# Reading a minibinder's interface with TRAPP subunit 6B

The starting design is a minibinder of 77 residues and four helices, modelled against trafficking protein particle complex (TRAPP) subunit 6B from the green algae Trebouxiophyceae.

Target sequence: MGKNRECAESCIDYLALALVHHYRTQGQGPSLQAALDAVGERTGRQLAERYARDRPPLLDQLEAVKFVCKEFWGEVFRKAVDNLRTNHRGTFVLRDTQFRWLVRLAQNQMPAQVGQPLPAPLSKADLAADFLVLPCALVRGALAQLGWDVAVTADATSLPQVDFTLVIRQQPQR

Starting design: SYADLPEEEKKEAIKEMRKEMKGKVSEEMTDIFIDLLFGKISLEEFAEKLYEVQKDHGLMGDGGANLIEEVRALNAQ

The two are predicted to dock like this:
């Protein structure tokens, strides 16, 4: 039972990697971007609903972003975001210096999805971009559940560090 | 694709994957992930198998369980 709890916490990591591999290699059907964006947005909504259920409503955009940086990140990625910056005009940058889904990529470890000799090896930047679709969608879904329409992009030029840029589109405050 | 590898390379890749995944997820989940990667099961079958593992044993965390439910919903479209 105790060992199974740690194994269960790793399951989402391997599921994300398996999905990236699947949609990159399937040939026909929805693109990796489209599939993982849809799945991630829906999952993010459900997880945010679950994790925010027992706390007061988050009516302020800064408080919603802080919830994502701490509680949501902690439940999904098992750490808090390391740094939060804002231009005070609806743009936020969330920095995770050791993003758990990219740590193995940064270390050149040989999981099935990284460093494969077949097909021809992809660059680390290309692999990182594919792995970042799902977490961007998760964050967008989480904030959508909390009432915020957000565009999310990610920059991983210094692996395994990722900067997630959130641009909140203006909507009426209630 | 892993499914396109010569049989000797498939065996070696499977050994490496099991080694990397050991102690991190259950052997049952490892088998299901490998089956997907090597094309032995479809994404629909993969999602159903992982759903049954979660239902029977509770071996996925909240994130994993919710993600697989959404993959199942996508496959049903």
């Amino acid at each position: 039972m105790g060992k199974n709890r740690e194994c269960a916490e790793s399951c989402i990591d391997y599921l994300a990697l398996a999905l990236v591999h699947h949609y990159r290699t399937q040939g026909q059907g929805p693109s990796l971007q489209a599939a993982l964006d849809a799945v991630g947005e829906r999952t993010g909504r459900q997880l945010a609903e679950r994790y925010a259920r027992d706390r007061p409503p988050l009516l302020d955009q800064l408080e919603a972003v802080k919830f994502v940086c701490k509680e949501f990140w902690g439940e999904v990625f098992r750490k808090a975001v390391d740094n939060l910056r804002t231009n005070h005009r609806g743009t936020f940058v969330l920095r995770d210096t050791q993003f758990r889904w990219l740590v193995r990529l940064a270390q050149n470890q040989m999981p099935a999805q990284v460093g494969q000799p077949l097909p021809a090896p992809l660059s680390k930047a290309d692999l990182a971009a594919d792995f970042l679709v799902l977490p961007c969608a998760l964050v967008r879904g989480a904030l959508a559940q909390l009432g915020w329409d957000v565009a999310v992009t990610a920059d991983a030029t210094s692996l395994p560090q990722v900067d997630f840029t959130l641009v909140i589109r203006q909507q009426p405050q209630r | 694709s892993y499914a396109d590898l010569p049989e000797e390379e498939k065996k070696e890749a499977i050994k490496e994957m099991r080694k990397e995944m050991k102690g991190k997820v259950s052997e049952e989940m490892t088998d299901i992930f490998i089956d997907l990667l090597f094309g032995k099961i479809s994404l629909e079958e993969f999602a159903e198998k992982l759903y049954e593992v979660q239902k029977d044993h509770g071996l996925m965390g909240d994130g994993g369980a919710n993600l697989i439910e959404e993959v199942r919903a996508l496959n049903a479209q």

The binder lies along the target helix that carries C11, Y14, L15, A18, L19 and H22. Its first two helices gather around target Y14, and its third meets target H22 and Y23. Its fourth reaches across to a neighbouring target helix bearing V39, R42, T43 and L47.

All structures here are computed, and shifts in binding come from how a prediction model scores each interface rather than from measurement. Each variant is built on the best design so far, called the parent, and compared with it. Changes are always in the binder, and target residues are marked as such.

## The edges of the interface

Binder K24, in a loop, rests on target Y14 near the like charge of R104, while binder L43 covers target H22 and Y23. What does K24P+L43Q do?

Prediction: affinity is far lower, and the parent stays. The model cannot place this variant reliably, so its contacts are unknown. Proline may strain the loop, or glutamine may be too polar for the target's rings.

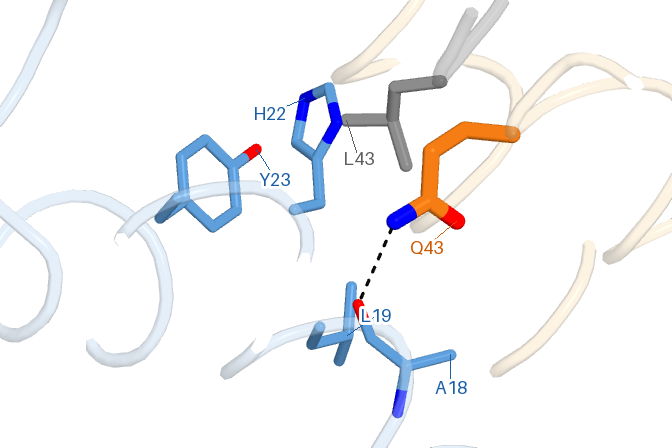
L43Q beside target A18, L19, H22 and Y23, with the old side chain gray, the new one orange and target residues blue. Only one of the repeated predictions is pictured each time, with dashes for its possible hydrogen bonds; the discussion ignores those that don't recur across predictions.

In the binder's fourth helix, G64 grazes target I12 and L15, and L74 lies against target A35 and V39. How does G64L+L74E fare?

Prediction: by the score it is greatly inferior, and it is dropped. L64 meets target I12 and L15, and E74 forms a salt bridge with target R42, but binder E20 and K24 leave target Y14. The new contacts look reasonable and do not explain so large a fall, nor can either change be blamed alone.

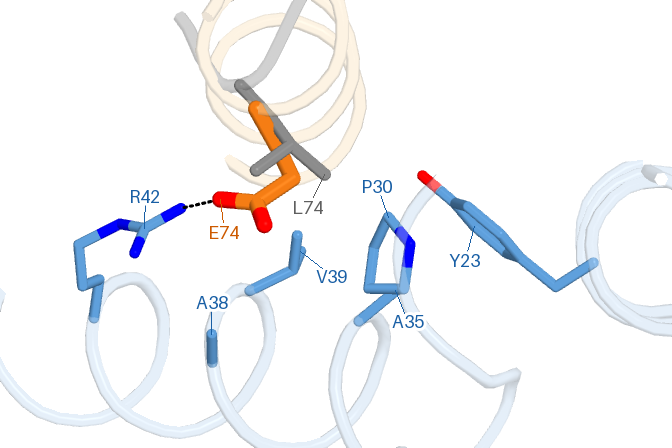
L74E with target Y23, A35, V39 and R42.

What if L43S alone replaces the leucine covering target H22 and Y23?

Prediction: affinity is lower, so the leucine stays. Serine hydrogen-bonds to target H22 but no longer reaches Y23. A small polar group probably cannot repay the loss of broad nonpolar contact.

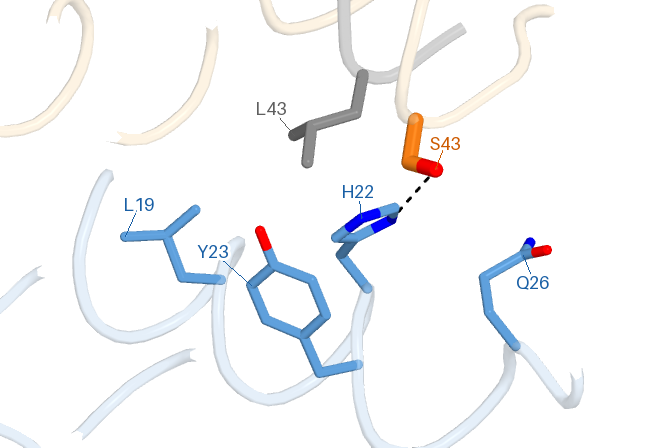
L43S near target L19, H22 and Y23.

## The second helix and its surroundings

Binder M29 touches target C11. What follows from M29F?

Prediction: affinity is higher, and this variant becomes the parent. Phenylalanine keeps target C11 and adds Y14 and L15. Its broad, rigid ring likely fills this nonpolar patch better than a slender, flexible methionine.

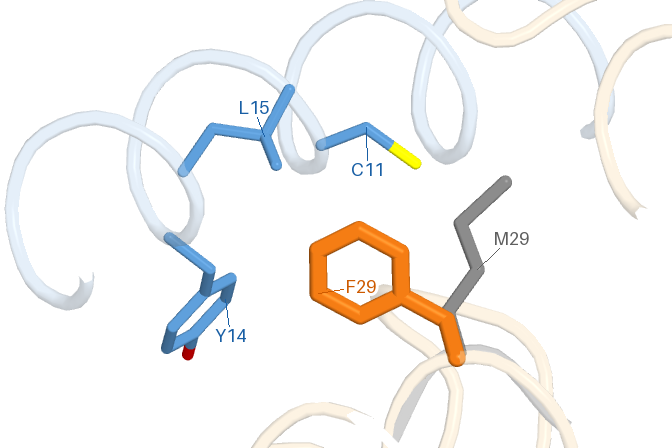
M29F among target C11, Y14 and L15.

Binder L36 now only brushes target A18 and H22, and L74 still lies on target A35 and V39. What comes of L36K+L74E?

Prediction: the pair is superior by the score, and both changes are carried forward. K36 rests against target H22 and hydrogen-bonds to it, while E74 keeps target V39 and pairs with R42. Long polar side chains may suit these edges, though the credit cannot be divided. Since L74E also appeared in a much poorer variant, its salt bridge guarantees nothing.

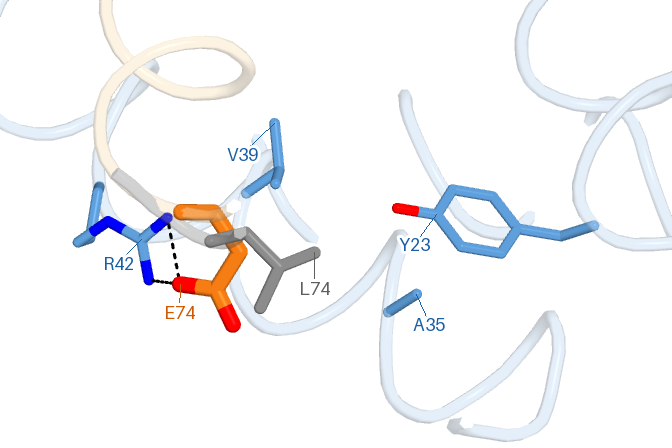
L74E beside target Y23, A35, V39 and R42.

## The fourth helix and the nonpolar face

Binder G63 makes only glancing contact with target I12, T43, L47 and Y51. Does G63I matter?

Prediction: affinity is about the same, and the parent is kept. Isoleucine settles against target I12, L47 and V76, while binder K24 slips off target Y14. There seems to be room here, but filling it brings no net gain by itself.

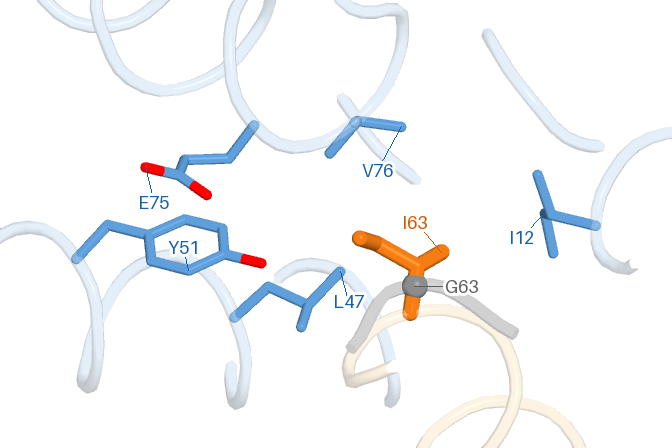
G63I near target I12, L47, Y51 and V76.

Binder L67 nestles among target L15, L19 and L134. What is the effect of L67Y?

Prediction: affinity drops sharply, and the change is discarded. Tyrosine still touches target L15 and L19 but loses L134, and distant contacts with target M110 and Y14 go too. A large ring with a polar tip probably fits this hydrophobic hollow poorly and disturbs how the binder sits.

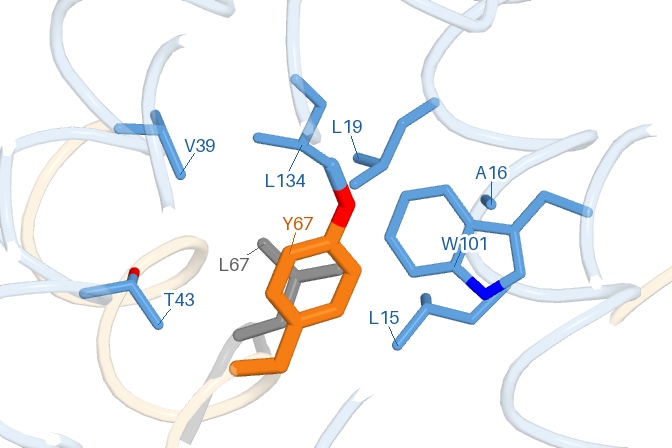
L67Y among target L15, L19, V39 and L134.

Binder A13, in the first helix, has no lasting target contact, and binder N66 touches target L47. Where does A13L+N66R lead?

Prediction: the score is essentially level, so neither is kept. L13 reaches target M110, and R66 lies along target T43, Q46 and L47, hydrogen-bonding to Q46. The arginine also approaches target R50, and repulsion may offset the added contacts.

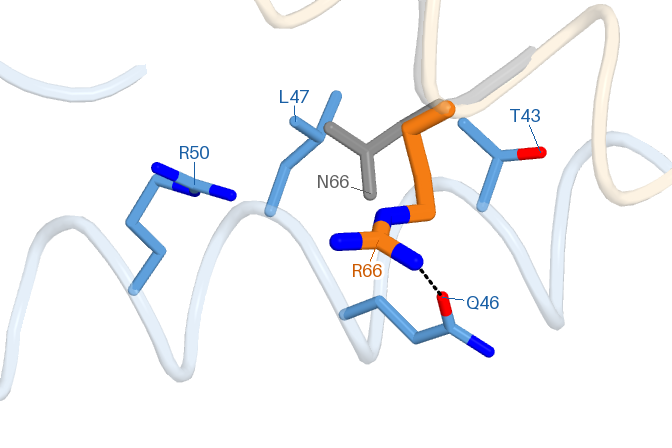
N66R alongside target T43, Q46, L47 and R50.

Binder F29 sits on target C11 and Y14, and binder F33 on target Y14, L17 and A18. What happens with F29Y+F33K?

Prediction: this variant is far inferior by the score and is set aside. No dependable pose emerges. Putting a hydroxyl and a charge into a largely nonpolar patch likely costs a great deal, since both must shed water, though their separate shares are unknown.

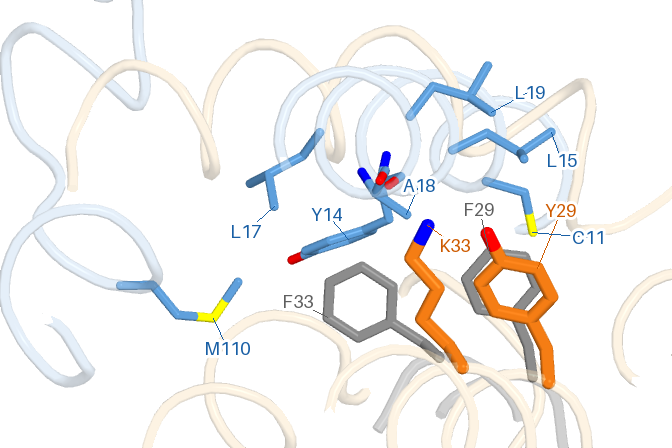
F29Y+F33K overlaid on the parent's pose, with target C11, Y14, L15, L17 and A18.

Binder G63 skims target I12, T43, L47 and Y51, and G64 skims target I12 and L15. How do G63I+G64L behave together?

Prediction: affinity rises, making this the new parent. The binder shifts position, with L64 on target L15 and I63 touching its surroundings only lightly. Binder L59 gains target L47 and V76, and binder M60 gains target I12, while some contacts, including binder L67 with target L15, are lost.

G63I alone was neutral, so adding L64 makes the difference here. Yet G64L fared badly alongside L74E in the starting design, so its benefit appears to depend on context. Replacing both glycines may steady the helix and reseat it.

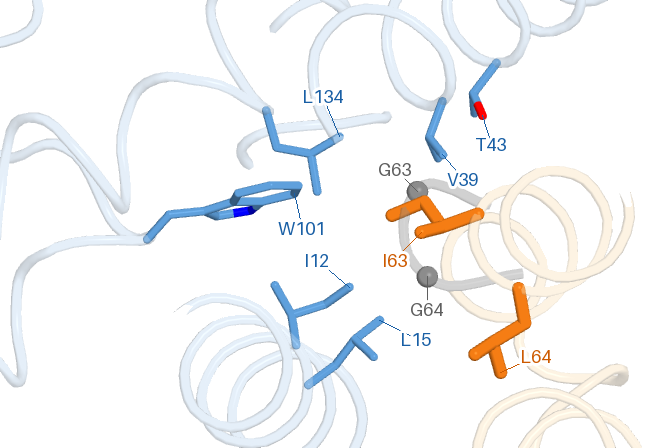
G63I+G64L near target I12, L15, V39 and T43, with the earlier binder laid onto the variant's pose.

## Around the fourth helix and the loop

Binder M60 contacts target C11, I12 and L15, and binder E70 leans on target V39. What does M60L+E70Q bring?

Prediction: affinity hardly moves, and the parent stands. L60 keeps target C11 and I12 but not L15, while Q70 hydrogen-bonds to the backbone of target A35 and V39. Leucine seems an adequate nonpolar substitute for methionine.

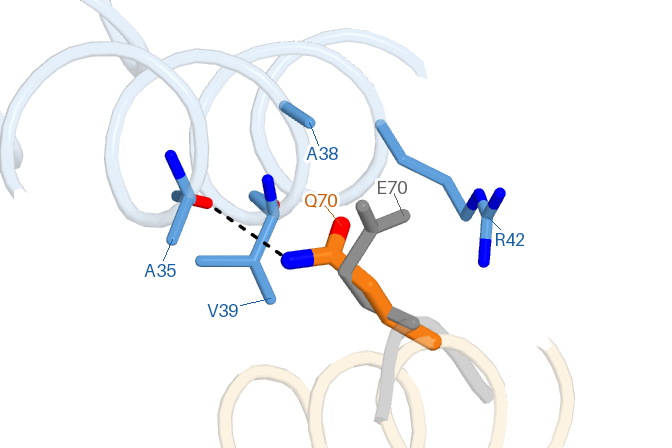
E70Q beside target A35, A38, V39 and R42.

Binder K24 rests on target Y14, and binder D62 forms a salt bridge with target R50. What if K24E+D62R reverses both charges?

Prediction: the score shows no real difference, and neither is adopted. E24 pairs with target R104 and hydrogen-bonds to S10, while R62 touches target Q46 and faces the like charge of R50. One salt bridge replaces another, so the effects may cancel, or both may be minor.

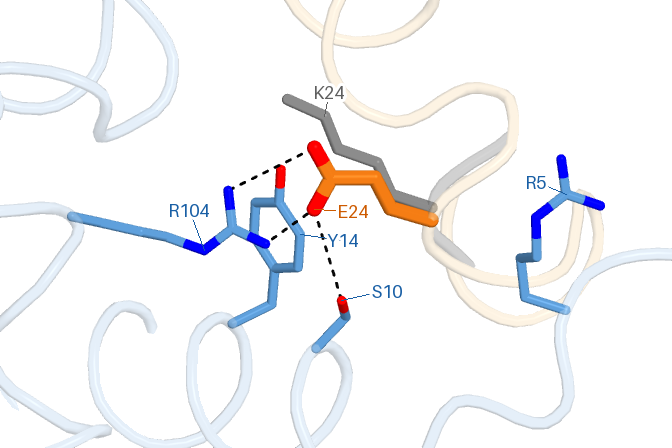
K24E with target S10, Y14 and R104.

Binder I63 lightly touches target I12, L15, V39, T43 and W101, and binder E69 just reaches target R42. How does I63P+E69R compare?

Prediction: it is inferior by the score and is not retained. The pose moves, P63 meets target V76, and R69 hydrogen-bonds to target Q46. Binder L59 loses target L47 and V76, and binder M60 loses target C11. Proline, which lacks a backbone amide hydrogen, may distort the helix, though the added positive charge could also contribute.

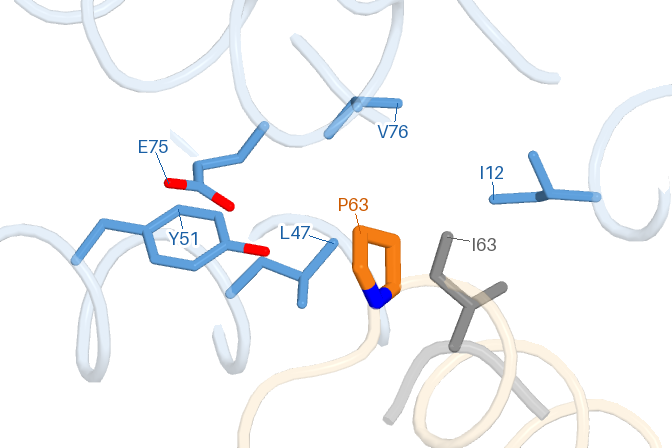
I63P near target I12, L47, Y51 and V76, with the earlier binder laid onto the variant's pose.

Binder G61 makes no consistent contact with the target. What does G61S do?

Prediction: affinity is effectively unchanged, and glycine remains. Serine finds no steady partner either, which probably explains the indifference.

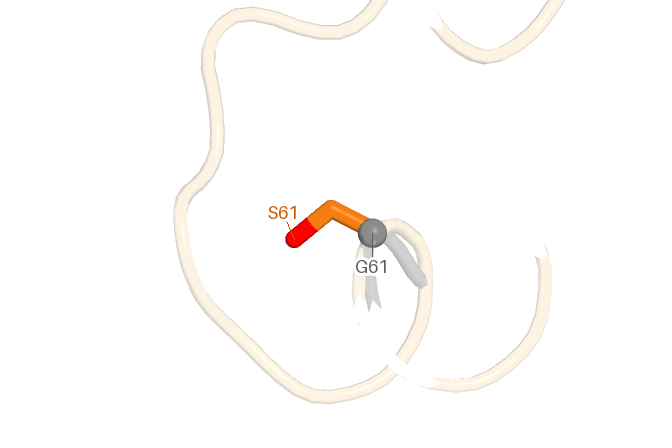
G61S, with no target residue close enough to be drawn.

Binder E70 leans on target V39. What is the result of E70Q on its own?

Prediction: it ties with the parent, which is kept. The hydrogen bonds to the backbone of target A35 and V39 reappear, and binder L59 loses target L47. Such bonds may merely replace bonds to water. The tie also suggests that M60L did little in the earlier pair.

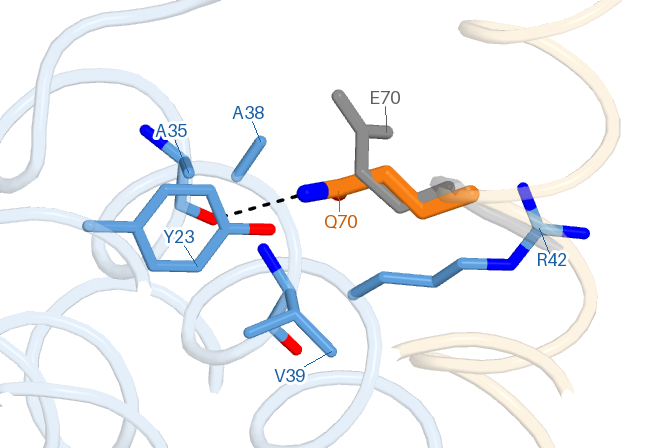
E70Q near target Y23, A35, V39 and R42.

Binder L67 now contacts target L19, and binder E69 grazes target R42. What about L67V+E69Y?

Prediction: affinity stays roughly where it was, so the parent continues. V67 touches target L19 and V39, and Y69 lies against target R42. Position 67 seems to accept a smaller aliphatic group more readily than tyrosine, although this variant has a different parent and a second change.

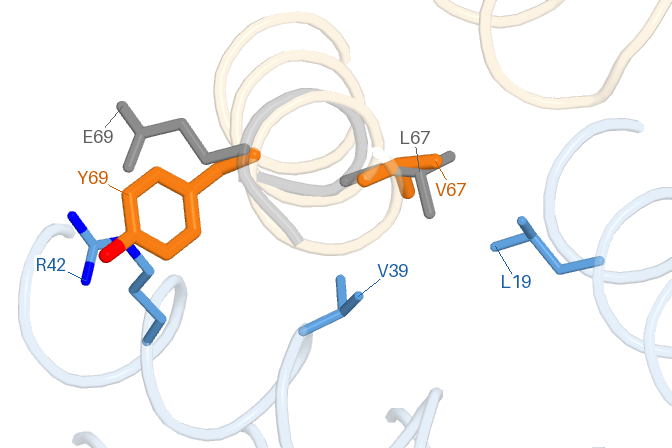
L67V+E69Y with target L19, V39 and R42.

## The binder's first and third helices

Binder S1, at the chain's tip, brushes target P117, and binder L43 covers target H22 and Y23. How does S1R+L43Y turn out?

Prediction: the score is comparable, and the pair is left behind. R1 only grazes target T25 and P117. Y43 keeps both target rings, adds L19 and hydrogen-bonds to Y23. Unlike serine, tyrosine preserves broad contact, which may be why it is tolerated.

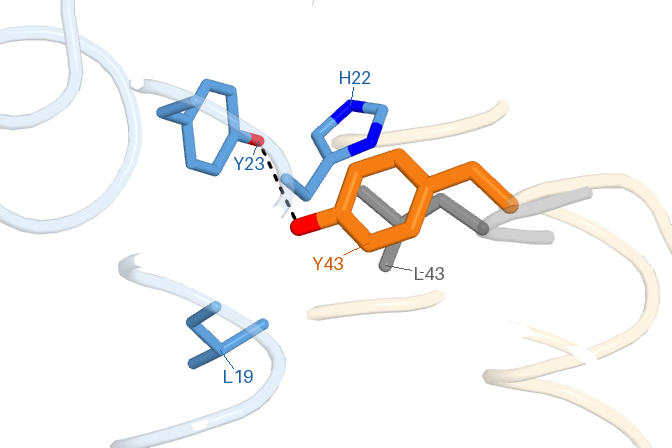
L43Y against target L19, H22 and Y23.

Binder E16 makes faint contact with target Q113. Does E16K alter anything?

Prediction: affinity is much as before, and the change is not taken up. Lysine has no steady target partner, so charge here likely matters little.

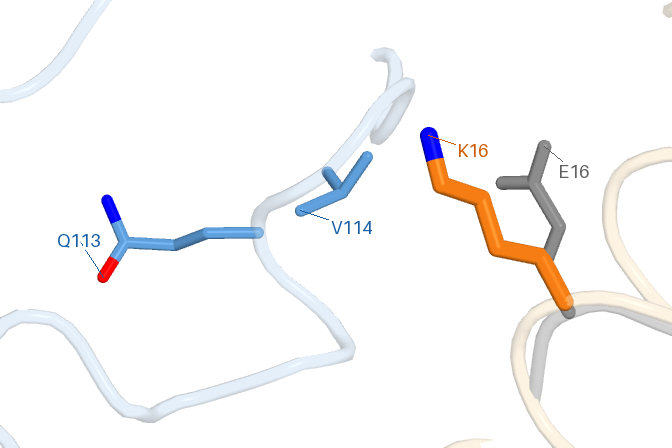
E16K near target Q113 and V114.

## What this target asks of a binder

The best design carries M29F+L36K+G63I+G64L+L74E, and its predicted affinity is far higher than the starting design's, with a confidently modelled interface.

Final design: SYADLPEEEKKEAIKEMRKEMKGKVSEEFTDIFIDKLFGKISLEEFAEKLYEVQKDHGLMGDILANLIEEVRAENAQ

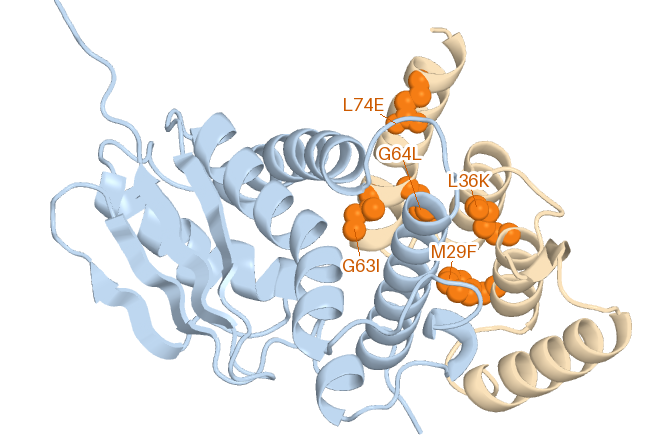
The final complex, with the target pale blue, the binder pale orange and side chains that differ from the start as orange spheres.

The predictions favor nonpolar cover along target C11, Y14, L15, A18 and L19. Binder F29 and F33 supply aromatic rings, supported by M21, V25 and F46, and M29F is the one change that helped alone. In the fourth helix, they favor aliphatic side chains: L59 and M60 around target I12, I63 together with L64 by target L15, and leucine or perhaps valine at 67, facing target L19.

Against target H22 and Y23, binder position 43 does best with a sizeable side chain such as leucine or tyrosine, and K36 adds a hydrogen bond to H22. Polar groups are tolerated at the edges, but extra hydrogen bonds and salt bridges there often bring no predicted gain. Even binder E74, kept as part of a pair, ends up against target P30 rather than R42.

The predictions argue against serine at binder position 43 and tyrosine at 67. Less directly, since these came in pairs, they discourage polar or charged replacements for F29 and F33, and proline at 24 or 63.